Nanobody substitutions against D,D-heptose 1,7-bisphosphate phosphatase

This site on bacterial D,D-heptose 1,7-bisphosphate phosphatase poses a problem of mixed chemistry. Its helices, strands and loops set aromatic and aliphatic side chains among charged and polar ones, so a binder has to cover nonpolar surface while compensating any polar group it takes out of water.

Target sequence: MLPEKRRELVLPTHSSEKKLCVAFFDADNTLRETHSKKRSPHGRHDVLIYRHATDKLRAMSEAGWLLAIVSNQAGISLGYISEAEVEDAMQETLSQFAACGAIFGYYDFAEKYDENRKPGTEMAWRLERKLHQVKRKIDWQQSIMVGDAAWKKGNDLRPDGAPGDDHSDSDRLFAENIALKHPGFAFFHPRDFFGRQIS

Starting nanobody (VHH): QVQLQESGGGLVQAGGSLRLSCAASERISNLLSVGWYRQAPGKEREFVATIRKKGNTGYADSVKGRFTISRDNAKNTVYLQMNSLKPEDTAVYYCAAMGRTFRAIEYYWGQGTQVTVSS

Co-folded model of the target and the binder:
């Protein structure tokens, strides 16, 4: 039902189509926060999903979307967190969402500063290749990215003209790089995408 | 803002058929999907069927083979043909749509129409 390891693909139960709508999500401060108040969870018990996200994600799962996590986790290569701790936290994230009916069929993360790291797009192309192996394609025109690394403080303005206050722009640029190849692919900030009750 | 209006609910004997309609205030060809959900008293809402922008459909296992979702873009309407109805199909049926805006994917709900299946 759920992926048991990084880069394992589980197709949505309500979709038999050759083309799938995929929603890519960042993890930290997009889908989850931590009990420890660190940016990334240290192990499964540190995971706290955003409950205000659950209704929309459940509806997307029911409509046959493939929900996918693509996360930068350079703390692994820097020695701040182990791969096992990141893996455990991803598994717990998926489990907490599944308890609310929101089914993530895929997750991936970049351990270091390489082509896997957003704004690089390798994690998206890897999912595309895995879908091709099971005779599926991504409907890029309808597919989306959601992530809190959008409007970098000191560099960007938000669409409403306010100064950017995000730590990075890597989620927005990830989506823009995909859209160069696939027009129609869209980016959303989680405060807009998930709506009113922001924790 | 998409407004949705359901019609076609009512009382029907088990084994019978009903056809639900959902009229939309905007072109349904511009929506990502339009679908049907249902809620029986004391139960959580459950997914029934969806039709996506490109015409592909999906169904809950409990209704596969009995229910058919379709659309008429010219009439701006989505239909749910319900055959071989069972008492457990008794619920309020809601039309729901997903639309893309500049800010998000938004979910819009109709008011619901009652379907009652007598044994």
């Amino acid at each position: 039902m759920l992926p048991e390891k990084r880069r394992e693909l589980v197709l949505p139960t309500h979709s038999s189509e050759k083309k799938l709508c995929v929603a890519f999500f960042d993890a930290d401060n997009t889908l989850r926060e931590t009990h420890s108040k660190k940016r990334s969870p240290h192990g499964r018990h540190d995971v706290l999903i955003y409950r205000h996200a659950t209704d929309k994600l459940r509806a997307m799962s029911e409509a046959g979307w493939l929900l996918a996590i693509v996360s930068n986790q350079a703390g692994i290569s820097l020695g701040y967190i182990s791969e096992a701790e990141v893996e455990d936290a991803m598994q717990e994230t998926l489990s907490q969402f599944a308890a609310c009916g929101a089914i993530f069929g895929y997750y991936d993360f970049a351990e270091k500063y390489d082509e896997n790291r957003k704004p690089g797009t390798e994690m998206a192309w890897r999912l595309e290749r895995k879908l091709h192996q099971v005779k599926r394609k991504i409907d890029w025109q309808q597919s989306i990215m959601v992530g809190d690394a959008a409007w970098k403080k000191g560099n960007d303005l938000r669409p409403d003209g306010a100064p950017g206050d995000d730590h990075s722009d890597s989620d927005r640029l990830f989506a823009e790089n995909i859209a160069l190849k696939h027009p129609g692919f869209a980016f959303f900030h989680p405060r807009d995408f998930f709506g009113r009750q922001i924790s | 803002q998409v407004q949705l209006q359901e019609s076609g609910g009512g009382l029907v004997q088990a084994g019978g058929s009903l056809r639900l309609s959902c009229a939309a205030s905007e072109r349904i060809s511009n929506l990502l999907s339009v679908g049907w959900y249902r809620q029986a008293p004391g139960k959580e809402r459950e997914f029934v069927a969806t039709i996506r922008k490109k015409g592909n459909t999906g169904y809950a296992d409990s209704v596969k083979g009995r229910f058919t979702i379709s659309r008429d873009n010219a009439k701006n309407t989505v239909y749910l043909q319900m055959n071989s109805l069972k008492p457990e199909d008794t619920a309020v049926y809601y039309c729901a749509a997903m639309g893309r805006t500049f800010r998000a994917i938004e979910y819009y709900w109709g008011q619901g129409t009652q379907v009652t299946v007598s044994s």

Numbering runs sequentially along each chain and follows no antibody scheme. All structures and outcomes here are computed, and none is measured.

Step 1. The substitution is Lys53→Ser, and the binder's predicted hold on the target is tighter. The starting design cannot be placed reliably on the target, whereas this variant settles with Ser53, in CDR2, hydrogen-bonded to target Gln142. A short hydroxyl side chain plausibly meets that amide more easily than a long, flexible cation does. Ser53 is carried forward.

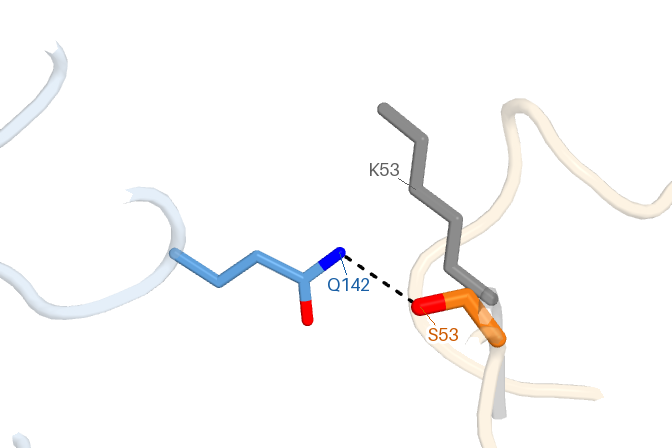
Lys53→Ser beside target Gln142, with the old side chain in gray, the new one in orange and the target in blue. Here and below, any dashes link polar atoms that lie close in one sampled model; only those that persist from model to model count as bonds in the text.

Step 2. Introduced into this binder, Arg103→Gly is a large setback for predicted binding. Arg103 in CDR3 forms a salt bridge with target Asp192, and with glycine there the complex has no dependable arrangement. Losing the charge pair is a likely cause, perhaps compounded by a more flexible loop. Arg103 stays.

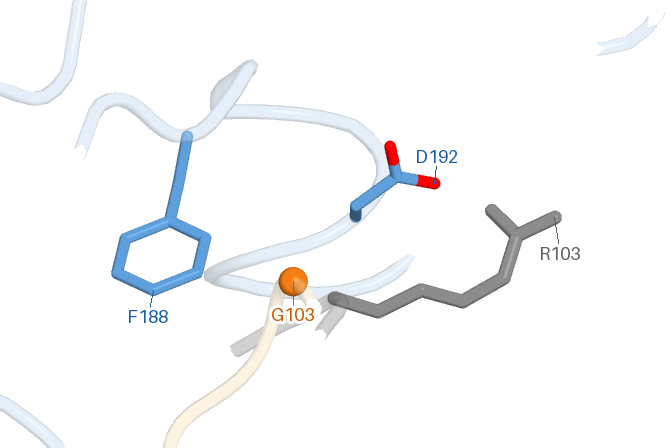
Arg103→Gly laid onto the earlier design's pose, with target Phe188 and Asp192.

Step 3. Set against the best design so far, Lys54→Gly roughly matches it in predicted binding. Lys54 in CDR2 makes a salt bridge with target Asp139 but also lies near the positive charge of target Lys19. Glycine keeps no consistent contact, so an attraction and a repulsion disappear together and may cancel. The substitution is not adopted.

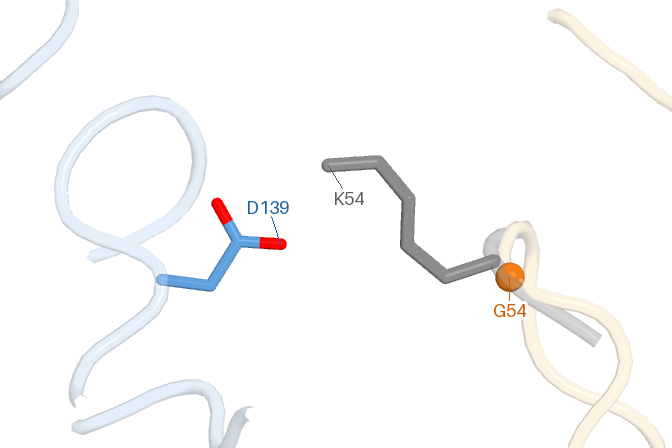
Lys54→Gly with target Asp139.

Step 4. The computed binding call for Tyr107→Phe is a gain. Tyr107 in CDR3 rests against target Ala59, while phenylalanine reaches both Ala59 and Met60. Without its hydroxyl, the ring probably suits this nonpolar stretch of helix better. The gain comes despite apparent costs elsewhere: binder Tyr37 loses a hydrogen bond to target Glu62, binder Met98 leaves target Met60, and binder Arg45 approaches the similarly charged target Arg58. Phe107 is carried forward.

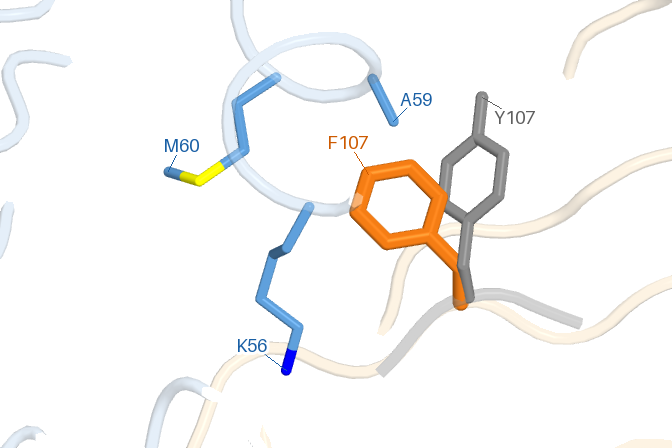
Tyr107→Phe with target Lys56, Ala59 and Met60.

Step 5. When Ile105→Tyr is applied, binding is expected to weaken sharply. Ile105 in CDR3 nestles against target Trp65, Ile144 and Phe193, and makes a backbone hydrogen bond with target Lys56. The tyrosine variant finds no convincing placement. This hydrophobic cluster seems to fit a compact, branched side chain and to lack room for a long ring with a polar tip. Ile105 stays.

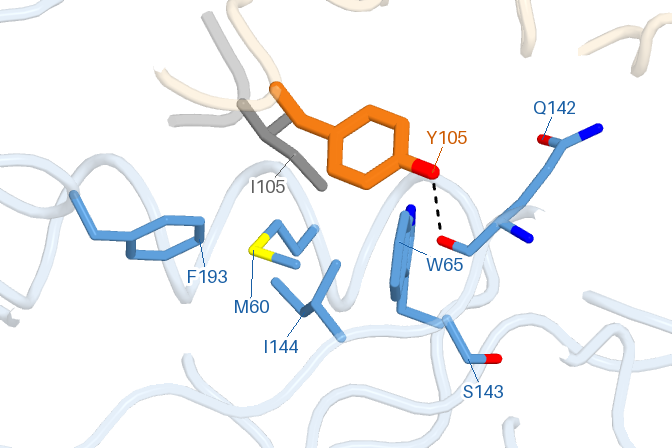
Ile105→Tyr among target residues including Met60, Trp65, Ile144 and Phe193.

Step 6. The Leu32→Arg variant shows a large loss of predicted affinity. Leu32 in CDR1 lies against target Gln142, and with arginine the binding geometry becomes uncertain. Although glutamine is polar, the space beside it may be too confined for a longer side chain whose charge needs water or a partner. Leu32 is kept.

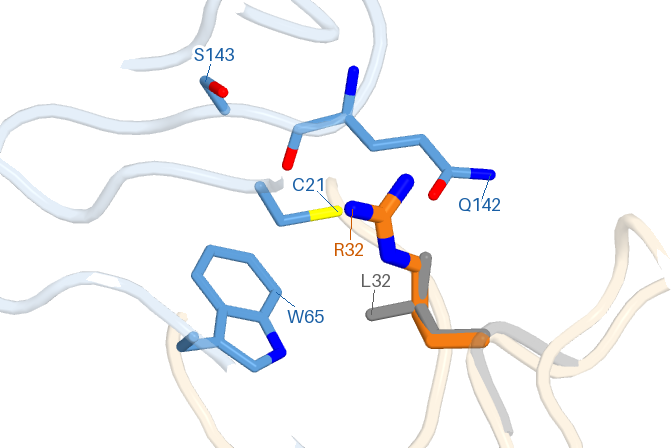
Leu32→Arg laid onto the earlier design's pose, with target Cys21, Trp65, Gln142 and Ser143.

Step 7. The substitution is Tyr59→Thr, and the modelled hold is neither appreciably tighter nor looser. At this CDR2 position, tyrosine and threonine both only graze target His14, which suggests that the aromatic ring contributes little. Tyr59 remains.

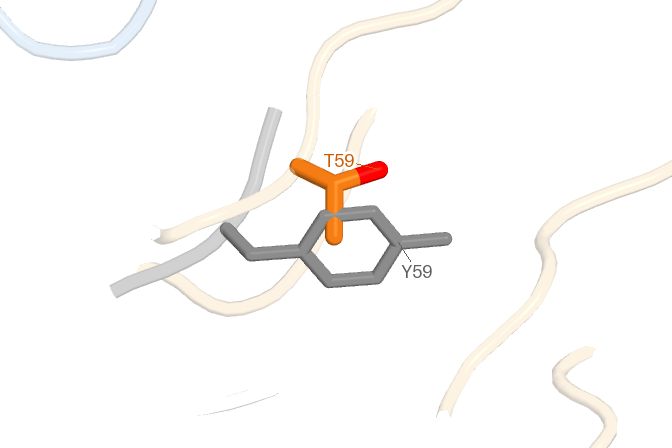
Tyr59→Thr, with no target residue near enough to be drawn.

Step 8. Introduced into the binder, Arg52→Thr is a setback for predicted binding. Arg52 in CDR2 brushes target Lys19, Cys21, Ala63, Gly64 and Trp65, whereas threonine only skims target Glu17. A salt bridge between binder Glu44 and target Arg58 also disappears. Arginine's light contacts may add up, and its reach may help set the angle at which the nanobody sits. Arg52 stays.

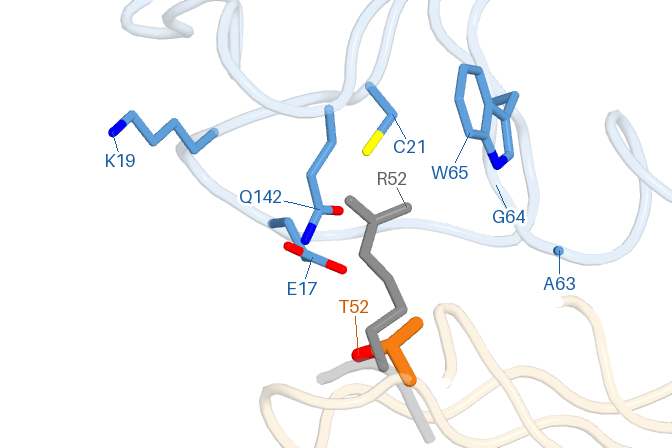
Arg52→Thr with target residues including Glu17, Lys19, Ala63 and Trp65.

Step 9. Compared with the best design so far, Met98→Leu falls far short in predicted binding. Met98 in CDR3 leans on target Trp65, and the leucine variant has no well-defined position on the target. Both side chains are hydrophobic, so shape is the likelier explanation: unbranched methionine can bend along an indole ring where a forked side chain may not fit. Met98 is kept.

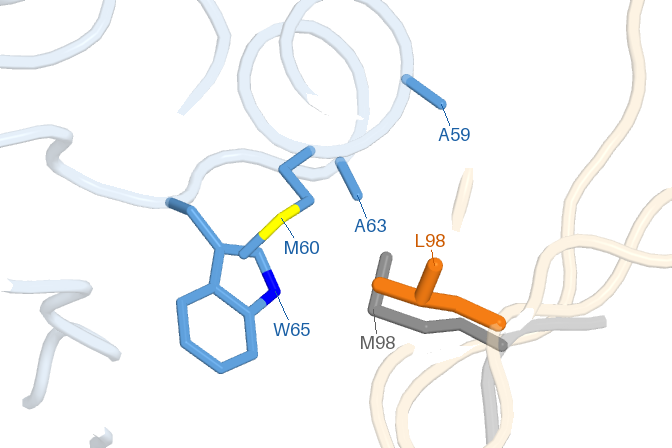
Met98→Leu with target Ala59, Met60, Ala63 and Trp65.

Step 10. For Lys54→Asp, the computed binding call is a gain. In the best design so far, Lys54 now makes only faint contact with target Lys19 and Asp139. Aspartate puts a negative charge near Asp139, which should be unfavorable, so the local contacts do not explain the result. Nearby, binder Asn56 gains a hydrogen bond to target Ser16 and gives up its contact with target Glu17. Since glycine was neutral here in an earlier background, a CDR2 adjustment particular to aspartate seems likelier than a benefit from simply removing lysine. Asp54 is carried forward.

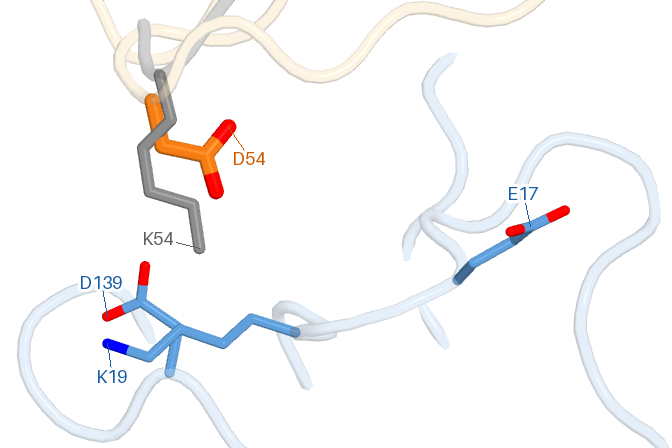
Lys54→Asp with target Glu17, Lys19 and Asp139.

Step 11. With Ser33→Tyr applied, the association is predicted to weaken greatly. Ser33 in CDR1 has only marginal contact with target Ala63, yet tyrosine leaves the complex without a trustworthy structure. The serine probably occupies a narrow gap, where a bulky ring would push the two surfaces apart. Ser33 stays.

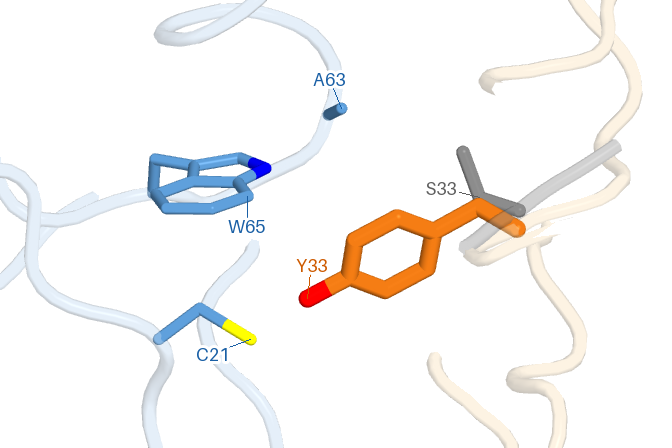
Ser33→Tyr with target Cys21, Ala63 and Trp65.

Step 12. The Phe102→Arg variant is near parity in predicted affinity. Either side chain at this CDR3 position makes just glancing contact with target Phe188. Tolerance of both a hydrophobic ring and a cation suggests a position that faces mostly solvent. Phe102 remains.

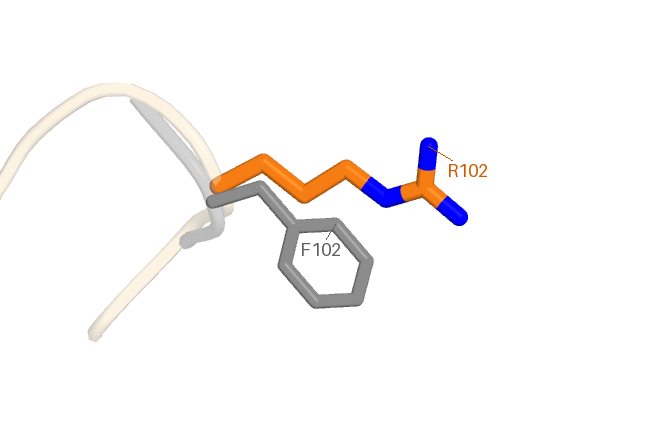
Phe102→Arg, with no target residue close enough to appear.

Step 13. The substitution is Ala104→Gly, and the predicted hold is looser. Ala104 in CDR3 sits against target Phe193, while glycine only skirts Phe188 and Phe193. Its neighbors suffer too, as binder Arg103 loses its packing against target Asp192 and binder Ile105 its contact with target Ile144. The methyl group may both fill space and steady this part of the loop. Ala104 is kept.

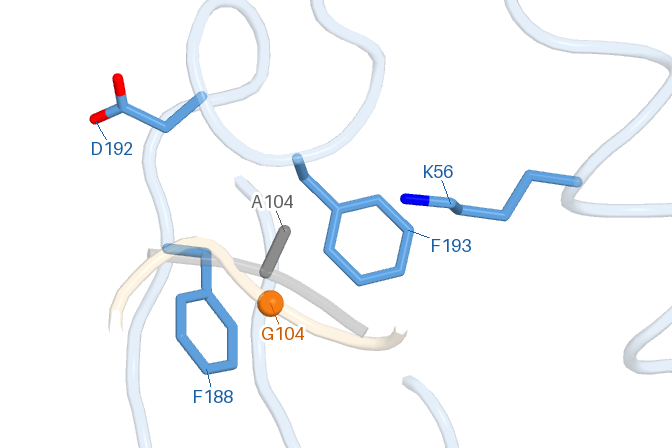
Ala104→Gly with target Lys56, Phe188, Asp192 and Phe193.

Step 14. Introduced into this binder, Asn56→Ser is a large improvement in predicted binding. Asn56 in CDR2 presses against target Ser16 and hydrogen-bonds to it, while serine hardly reaches it. In exchange, binder Arg52 gains a hydrogen bond to the backbone of target His14, and binder Asp54 no longer sits close to target Asp139. The smaller residue appears to let the loop settle more favorably, at the price of its own bond. Ser56 is carried forward.

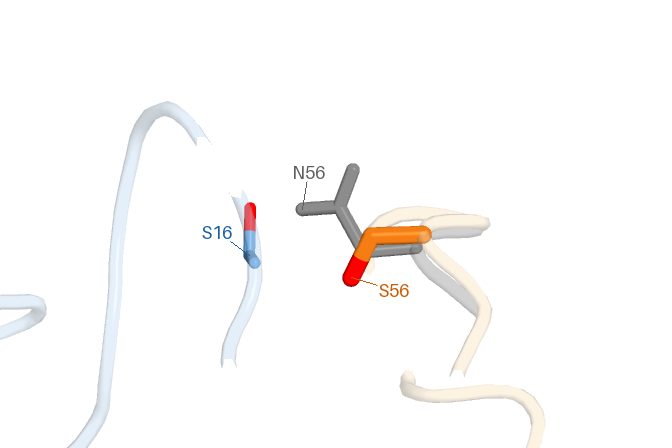
Asn56→Ser with target Ser16.

Step 15. Set against the best design so far, Leu32→Val underperforms it in predicted binding. Valine keeps leucine's contact with target Gln142 and adds one with Trp65, but binder Arg100 loses its contact with target Phe188, as does binder Ile105 with target Ile144. The shorter, β-branched CDR1 residue may shift the binder at the expense of CDR3. Together with the arginine result, this points to a preference for leucine's size and shape. Leu32 stays.

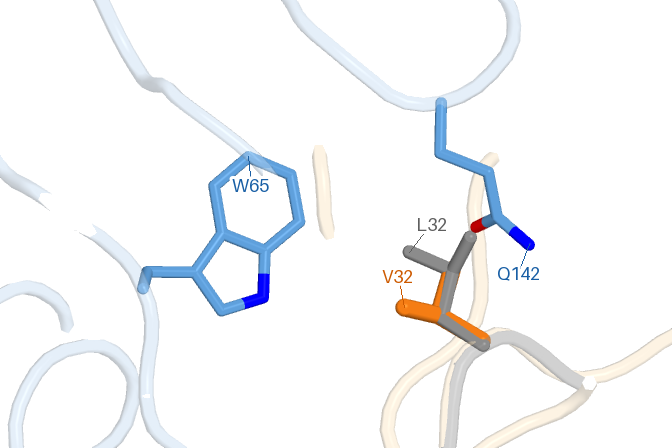
Leu32→Val with target Trp65 and Gln142.

The best design overall is that of step 14, carrying Lys53→Ser + Lys54→Asp + Asn56→Ser + Tyr107→Phe. It is predicted to bind far better than the start, and its interface is modelled with confidence.

Final sequence: QVQLQESGGGLVQAGGSLRLSCAASERISNLLSVGWYRQAPGKEREFVATIRSDGSTGYADSVKGRFTISRDNAKNTVYLQMNSLKPEDTAVYYCAAMGRTFRAIEFYWGQGTQVTVSS

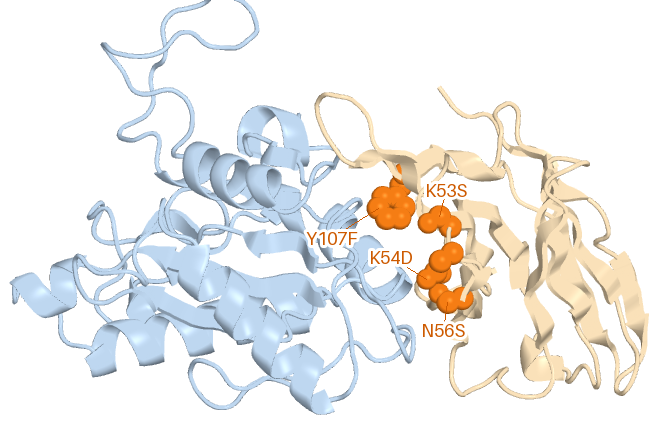
The whole final complex, with the target in pale blue, the binder in pale orange and the side chains that differ from the start as orange spheres.

The predictions favor a CDR3 closely fitted to the target's nonpolar surface. They call for flexible Met98 against target Met60 and Trp65, small Ala104 on target Phe193, branched Ile105 among target Trp65, Ile144 and Phe193, and a hydroxyl-free ring at 107 over target Lys56, Ala59 and Met60. Charged binder residues border this core. Arg103 pairs with target Asp192 and, in contacts that no substitution tests directly, Glu106 pairs with target Lys56 while Arg100 engages target Phe188 and the Gly184 backbone.

In CDR2, the predictions favor a long Arg52 that hydrogen-bonds to the target backbone at His14 and Ala63, accompanied by short polar residues: Ser53 for target Gln142, along with Asp54 and Ser56. CDR1 does best with leucine at 32 and a small residue at 33, while binder positions 59 and 102 tolerate the alternatives tried. The computed results argue against tyrosine's bulk at 33 or 105, glycine at 103 or 104, leucine's branching at 98, a short side chain at 52, and arginine or valine at 32.